Interviewer: The target is GTPase KRas from Candidatus Heimdallarchaeota archaeon LC_3.

Target sequence: MEQGYKLALCGDGAVGKTSLRLKYMGLGFSSSYLMTLGADFSIQPISFVNPTGDTISAKFQIWDLAGQQTFANVRPMYYLGIHSAILVYDCTRRSTFENIFYWIEEIKQHATRHLLSIILLANKKDLRNEIIISSEEGKSRAKEISDDFDGKYKIHFFETSAKTGENVDQAFMKIAEDTHNRFLISK

Starting minibinder: MFKAPLFTSINPELARVVIEYDGDLDDEDDIKDVIRLLLAEALDDDDVGDLELTLVRHKAPGLSAFEVDYEYEGEDESAVLYVWPAPAQ

Designer: All the structures and binding effects here come from computation, not measurement.

Interviewer: What do the binder swaps Lys3Arg and Phe7Ser do in the first trial?

Designer: Predicted affinity is about the same, so the starting design remains the template, the best design so far and the one each trial builds on. Neither Lys3 nor Arg3 makes a lasting target contact. Ser7 gives up the contact Phe7 has with target Phe41, which suggests that this aromatic pairing is dispensable.

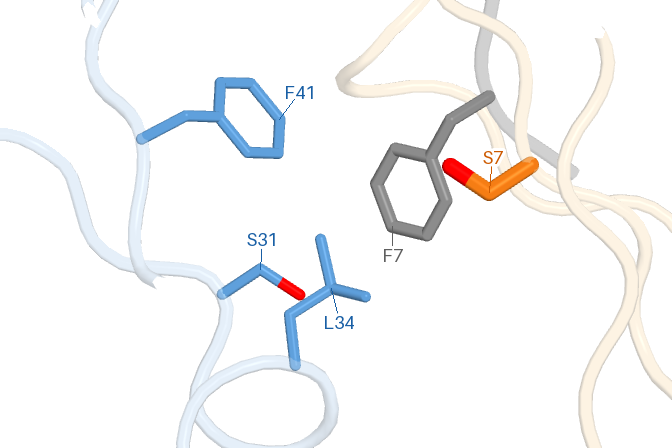
Phe7Ser, with the old side chain gray, the new one orange, and target Ser31, Leu34 and Phe41 blue. Here and below, any dashes link polar atoms that lie close in one sampled model; the text counts only contacts that most of the models share.

Interviewer: What about Lys59Val with Glu75Asp?

Designer: Predicted affinity falls sharply. In the template, binder Lys59 only grazes target Met77, and Glu75 only grazes target Lys187. The variant cannot be placed reliably on the target, and such faint contacts don't explain why.

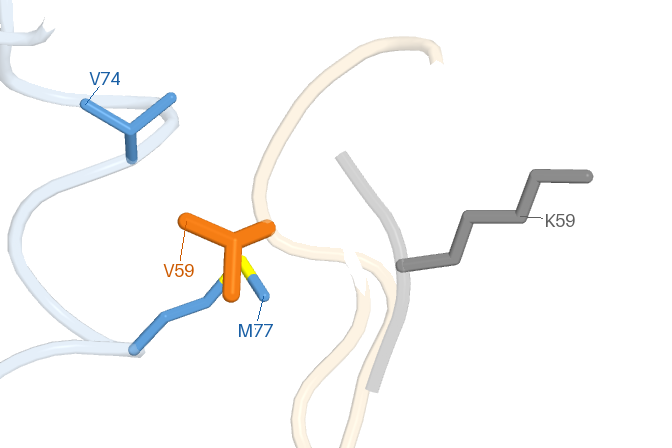
Lys59Val laid onto the template's pose, with target Val74 and Met77.

Interviewer: And Ala60Phe together with Tyr82Lys?

Designer: That is a far poorer predicted binder, with no dependable bound position. Binder Ala60 normally sits against target Val74 and Met77. Tyr82 lies against target Trp63, Met77 and Tyr78, and hydrogen-bonds to target Lys6 and the Met77 backbone. Phenylalanine may crowd the first site, or lysine may bury a charge in the second.

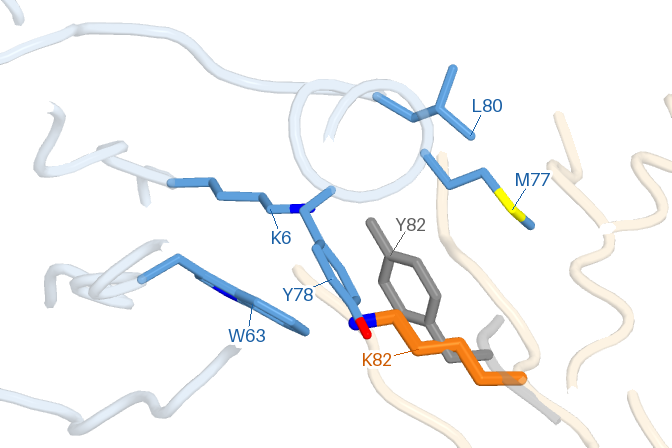
Tyr82Lys laid onto the template's pose, with target Lys6, Trp63, Met77 and Tyr78.

Interviewer: How do Lys59Arg, Leu63Gly and Tyr82Phe fare?

Designer: Predicted affinity falls steeply, and the modelled complex is again uncertain. Glycine removes the side chain that meets target Met77 and Tyr78, while phenylalanine keeps the ring of Tyr82 but lacks its hydrogen-bonding hydroxyl. Arginine preserves the charge at binder position 59, though any of the three could contribute.

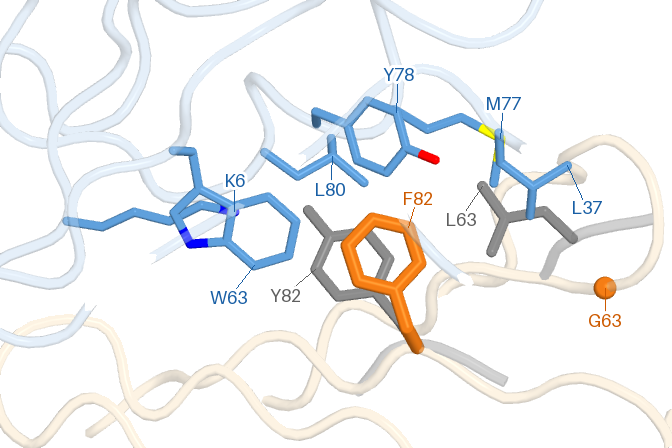
Tyr82Phe and Leu63Gly laid onto the template's pose, with target Lys6, Trp63, Met77 and Tyr78.

Interviewer: What does His58Val do alone?

Designer: It makes a poorer predicted binder. Valine on this strand still touches target Met77 and Leu80, as histidine does, but binder Pro12 loses its contact with target Gln61. The flat histidine ring may fit this surface better than a short, branched side chain.

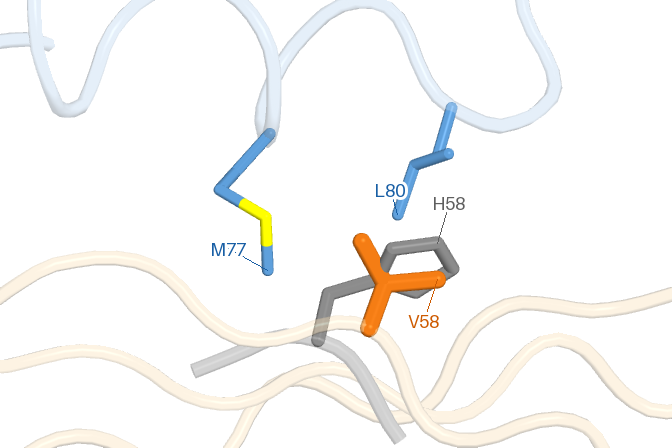
His58Val with target Met77 and Leu80.

Interviewer: What happens with Pro5Phe and Arg16Thr?

Designer: Predicted affinity rises, and this becomes the template. Pro5, on the first strand, has no stable contact, whereas Phe5 nestles against target Leu34, Phe41 and Trp63. In the binder's helix, position 16 trades target Phe29 for Ile43. Other contacts shift too, with binder Ala65 gaining target Met77 and Trp84 losing target Leu34. Covering a hydrophobic patch with a ring is a plausible source of the gain, but neither swap is tested alone.

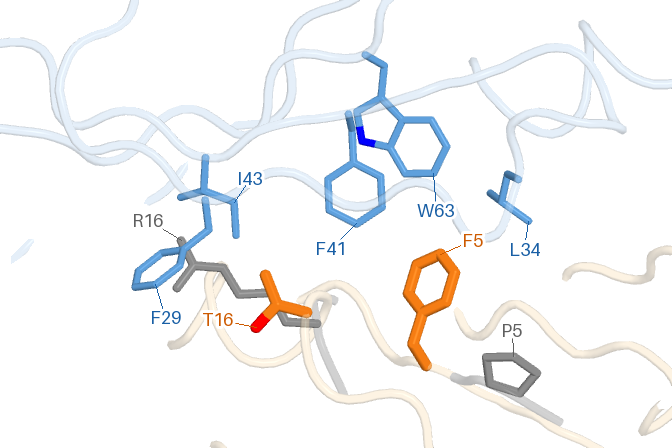
Pro5Phe and Arg16Thr, the old binder laid onto the new pose, with target Phe29, Leu34, Phe41, Ile43 and Trp63.

Interviewer: How about Ser9Asn, Glu75Lys and Val80Leu?

Designer: Predicted affinity falls, so none is kept. In its loop, Asn9 retains serine's hydrogen bonds to target Gly4 and adds one to target His83. Binder position 80 still meets the target's Leu80, and position 75 has no steady partner either way. Binder Pro12 loses a backbone hydrogen bond to target Gln61, but Leu63 gains contacts, so the cause is unclear.

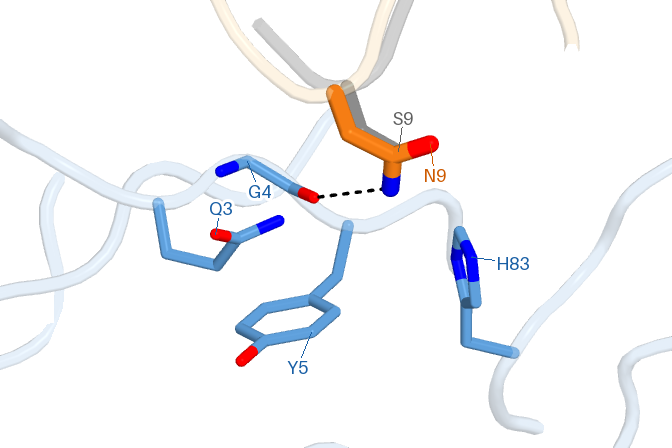
Ser9Asn with target Gln3, Gly4, Tyr5 and His83.

Interviewer: And Val18Leu?

Designer: Predicted affinity holds roughly level, and the template keeps valine. Both residues rest against target Tyr33 from a loop, and the longer side chain finds no new partner.

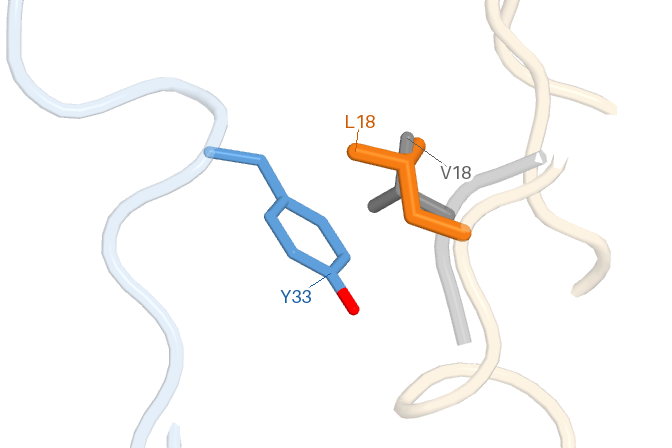
Val18Leu with target Tyr33.

Interviewer: What comes of Phe5Met, His58Asn and Tyr82His?

Designer: A much poorer predicted binder, whose placement is unreliable. Three binder rings change at once: Phe5 by target Phe41 and Trp63, His58 by target Met77 and Leu80, and Tyr82 by target Trp63 and Tyr78. Smaller or more polar replacements probably cover this hydrophobic surface less well, though their effects can't be separated.

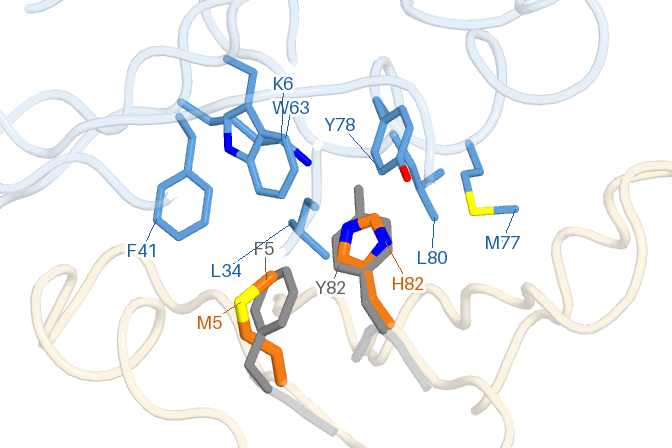
Tyr82His and Phe5Met with target Lys6, Leu34, Phe41, Trp63, Met77 and Tyr78.

Interviewer: What about Glu67Leu by itself?

Designer: Predicted affinity falls a long way, leaving no trustworthy bound structure. Glu67, on the fourth strand, leans on target Leu80 and forms a salt bridge with target Arg113. Leucine could supply the nonpolar contact but not the charge, so the salt bridge looks important.

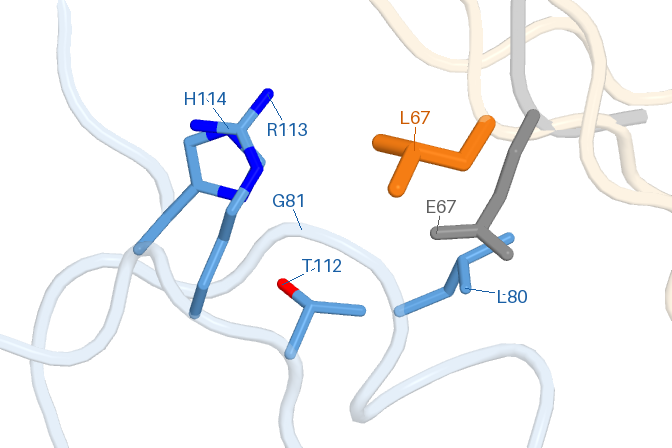
Glu67Leu with target Leu80, Arg113 and His114.

Interviewer: And the combination of Ala15Gly, Glu67Lys and Asp76Tyr?

Designer: It is a far poorer predicted binder, also without a settled position. Lysine would put a positive charge beside target Arg113. Glycine removes the methyl group touching target Phe41 and may loosen the binder's helix, while the original Asp76 merely brushes target Lys187. Charge repulsion fits the previous trial, but isn't isolated here.

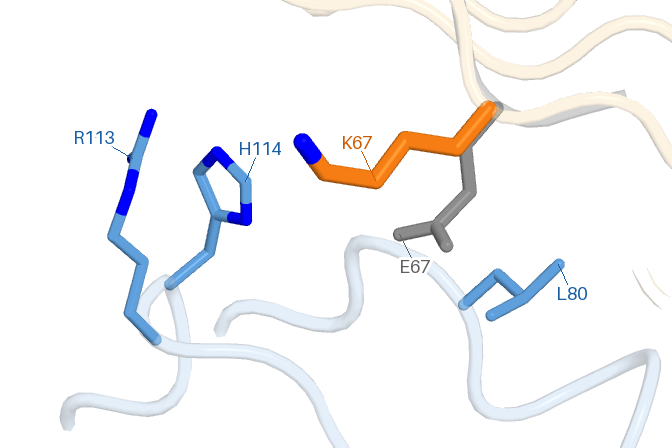
Glu67Lys with target Leu80, Arg113 and His114.

Interviewer: Where do Pro12Glu, Val18Ala and His58Lys lead?

Designer: Predicted affinity falls. Glu12 keeps proline's contact with target Lys59 but loses target Gly4 and the backbone hydrogen bond to target Gln61. Ala18 no longer reaches target Tyr33, and Lys58 keeps target Leu80 but loses Met77. Binder Glu13 and Ala15 shed contacts too, suggesting that the helix sits less snugly.

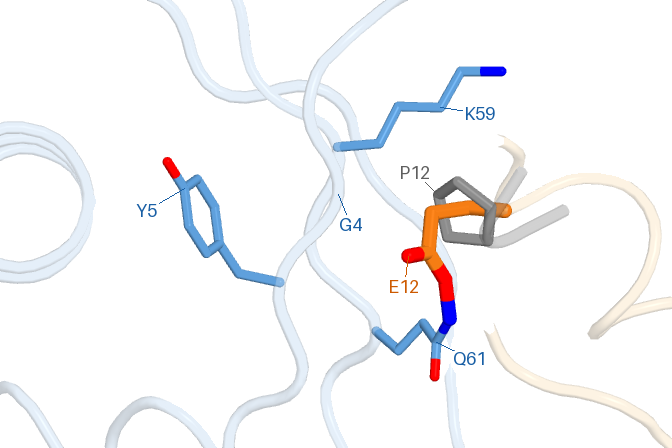
Pro12Glu with target Gly4, Tyr5, Lys59 and Gln61.

Interviewer: What does Leu63Gly do on its own?

Designer: The result is a poorer predicted binder. Leu63 fits against target Leu37, Met77 and Tyr78, whereas glycine only skims Met77, and binder His58 loses that methionine as well. The fall is smaller than when Lys59Arg and Tyr82Phe accompany this swap, hinting that one or both add harm, although the templates differ.

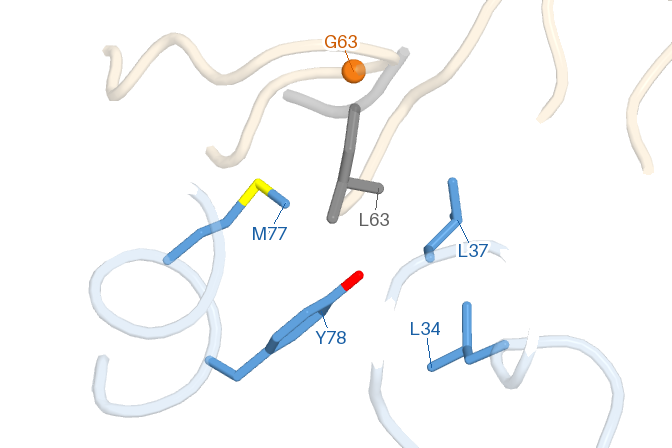
Leu63Gly with target Leu34, Leu37, Met77 and Tyr78.

Interviewer: How does Ile10Arg fare?

Designer: It gives a better predicted binder and joins the template. Ile10, in a loop, lightly brushes target Glu2, and arginine brushes both Met1 and Glu2. Binder Leu63 also gains target Val74. A positive charge may suit the nearby glutamate, but no salt bridge appears, and the contacts don't fully explain the gain.

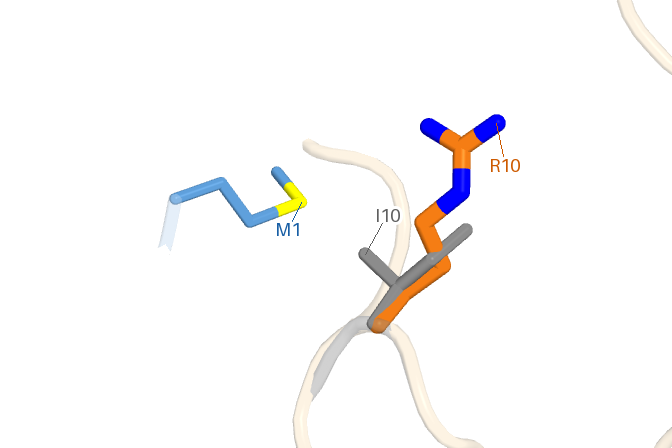
Ile10Arg with target Met1.

Interviewer: What about Phe5Tyr with Phe7Val?

Designer: Predicted affinity falls, and the template stays. Tyr5 keeps target Leu34 and Trp63 but loses Phe41. Phe7, which in this template touches target Tyr5, Lys6, Gln61 and His83, becomes a valine touching only Trp63. Binder Tyr82 loses that tryptophan. The added hydroxyl may be unwelcome in the hydrophobic patch, but valine could also be responsible.

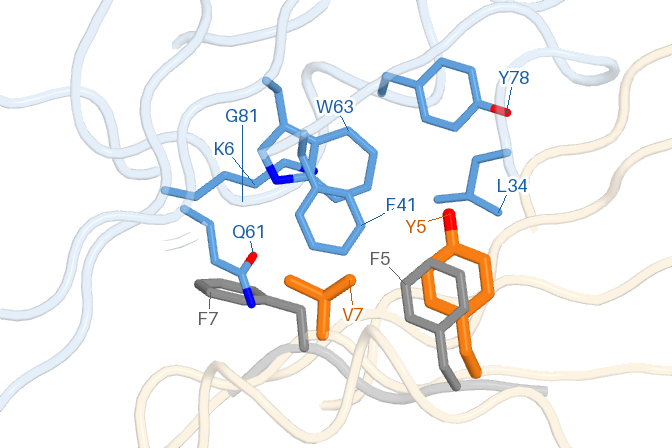
Phe7Val and Phe5Tyr with target Lys6, Leu34, Phe41, Gln61 and Trp63.

Interviewer: And Trp84Leu?

Designer: That makes a poorer predicted binder. Trp84, on the fifth strand, lies against target Tyr33, while leucine meets target Leu37 instead. Other binder residues pick up contacts with Tyr33, but Gly62 loses its backbone hydrogen bond to it. An aromatic ring seems the better partner for that tyrosine.

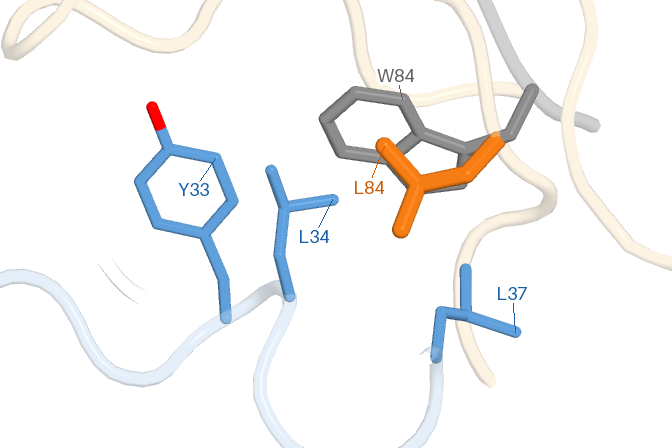
Trp84Leu with target Tyr33, Leu34 and Leu37.

Interviewer: What happens with Phe7Ser, Thr16Leu and Trp84Tyr?

Designer: Predicted affinity rises, and all three are kept. Thr16 touches only target Phe29 in this template, but Leu16 spans target Gly28, Phe29, Phe41 and Ile43. Ser7 exchanges the ring's contacts for a hydrogen bond to target Gln61, and Tyr84 maintains the aromatic contact with target Tyr33. Leucine's hydrophobic reach is a likely contributor, though the gain belongs to the set.

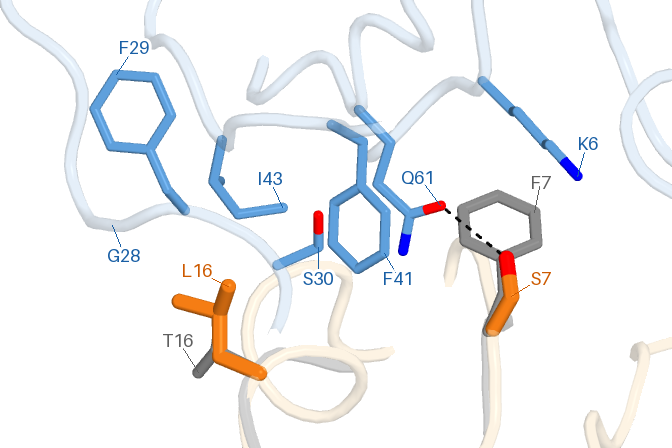
Thr16Leu and Phe7Ser with target Gly28, Phe29, Phe41, Ile43 and Gln61.

Interviewer: Which design is best overall?

Designer: That one, carrying Pro5Phe, Phe7Ser, Ile10Arg, Arg16Leu and Trp84Tyr relative to the start. It is a far better predicted binder than the starting design, with a confidently modelled interface.

Final sequence: MFKAFLSTSRNPELALVVIEYDGDLDDEDDIKDVIRLLLAEALDDDDVGDLELTLVRHKAPGLSAFEVDYEYEGEDESAVLYVYPAPAQ

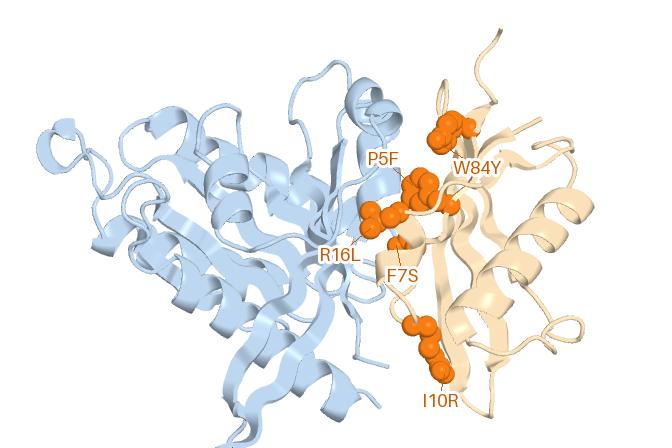
The final complex, with the target pale blue, the binder pale orange and side chains that differ from the start as orange spheres.

Interviewer: So what does this target want from a binder?

Designer: The predictions favor broad hydrophobic coverage. On one side, binder Phe5 covers target Leu34, Phe41 and Trp63, while Leu16 reaches target Phe29, Phe41 and Ile43. On the other, binder His58, Leu63 and Tyr82 gather around target Met77, with the tyrosine also supplying hydrogen bonds. An aromatic residue at binder position 84 suits target Tyr33.

They also favor polar anchors, above all binder Glu67, which joins Asp69 in pairing with target Arg113. Binder Ser9 and Pro12 make backbone hydrogen bonds to target Gly4 and Gln61 respectively. Serine suffices at binder position 7, and arginine is preferred to isoleucine at 10.

Single swaps argue against removing the binder's negative charge at 67, stripping the side chain from 63, or using valine at 58 or leucine at 84. Every variant that changes binder Tyr82 or Lys59 also loses much of its predicted affinity, but always alongside other swaps, so those warnings are less certain.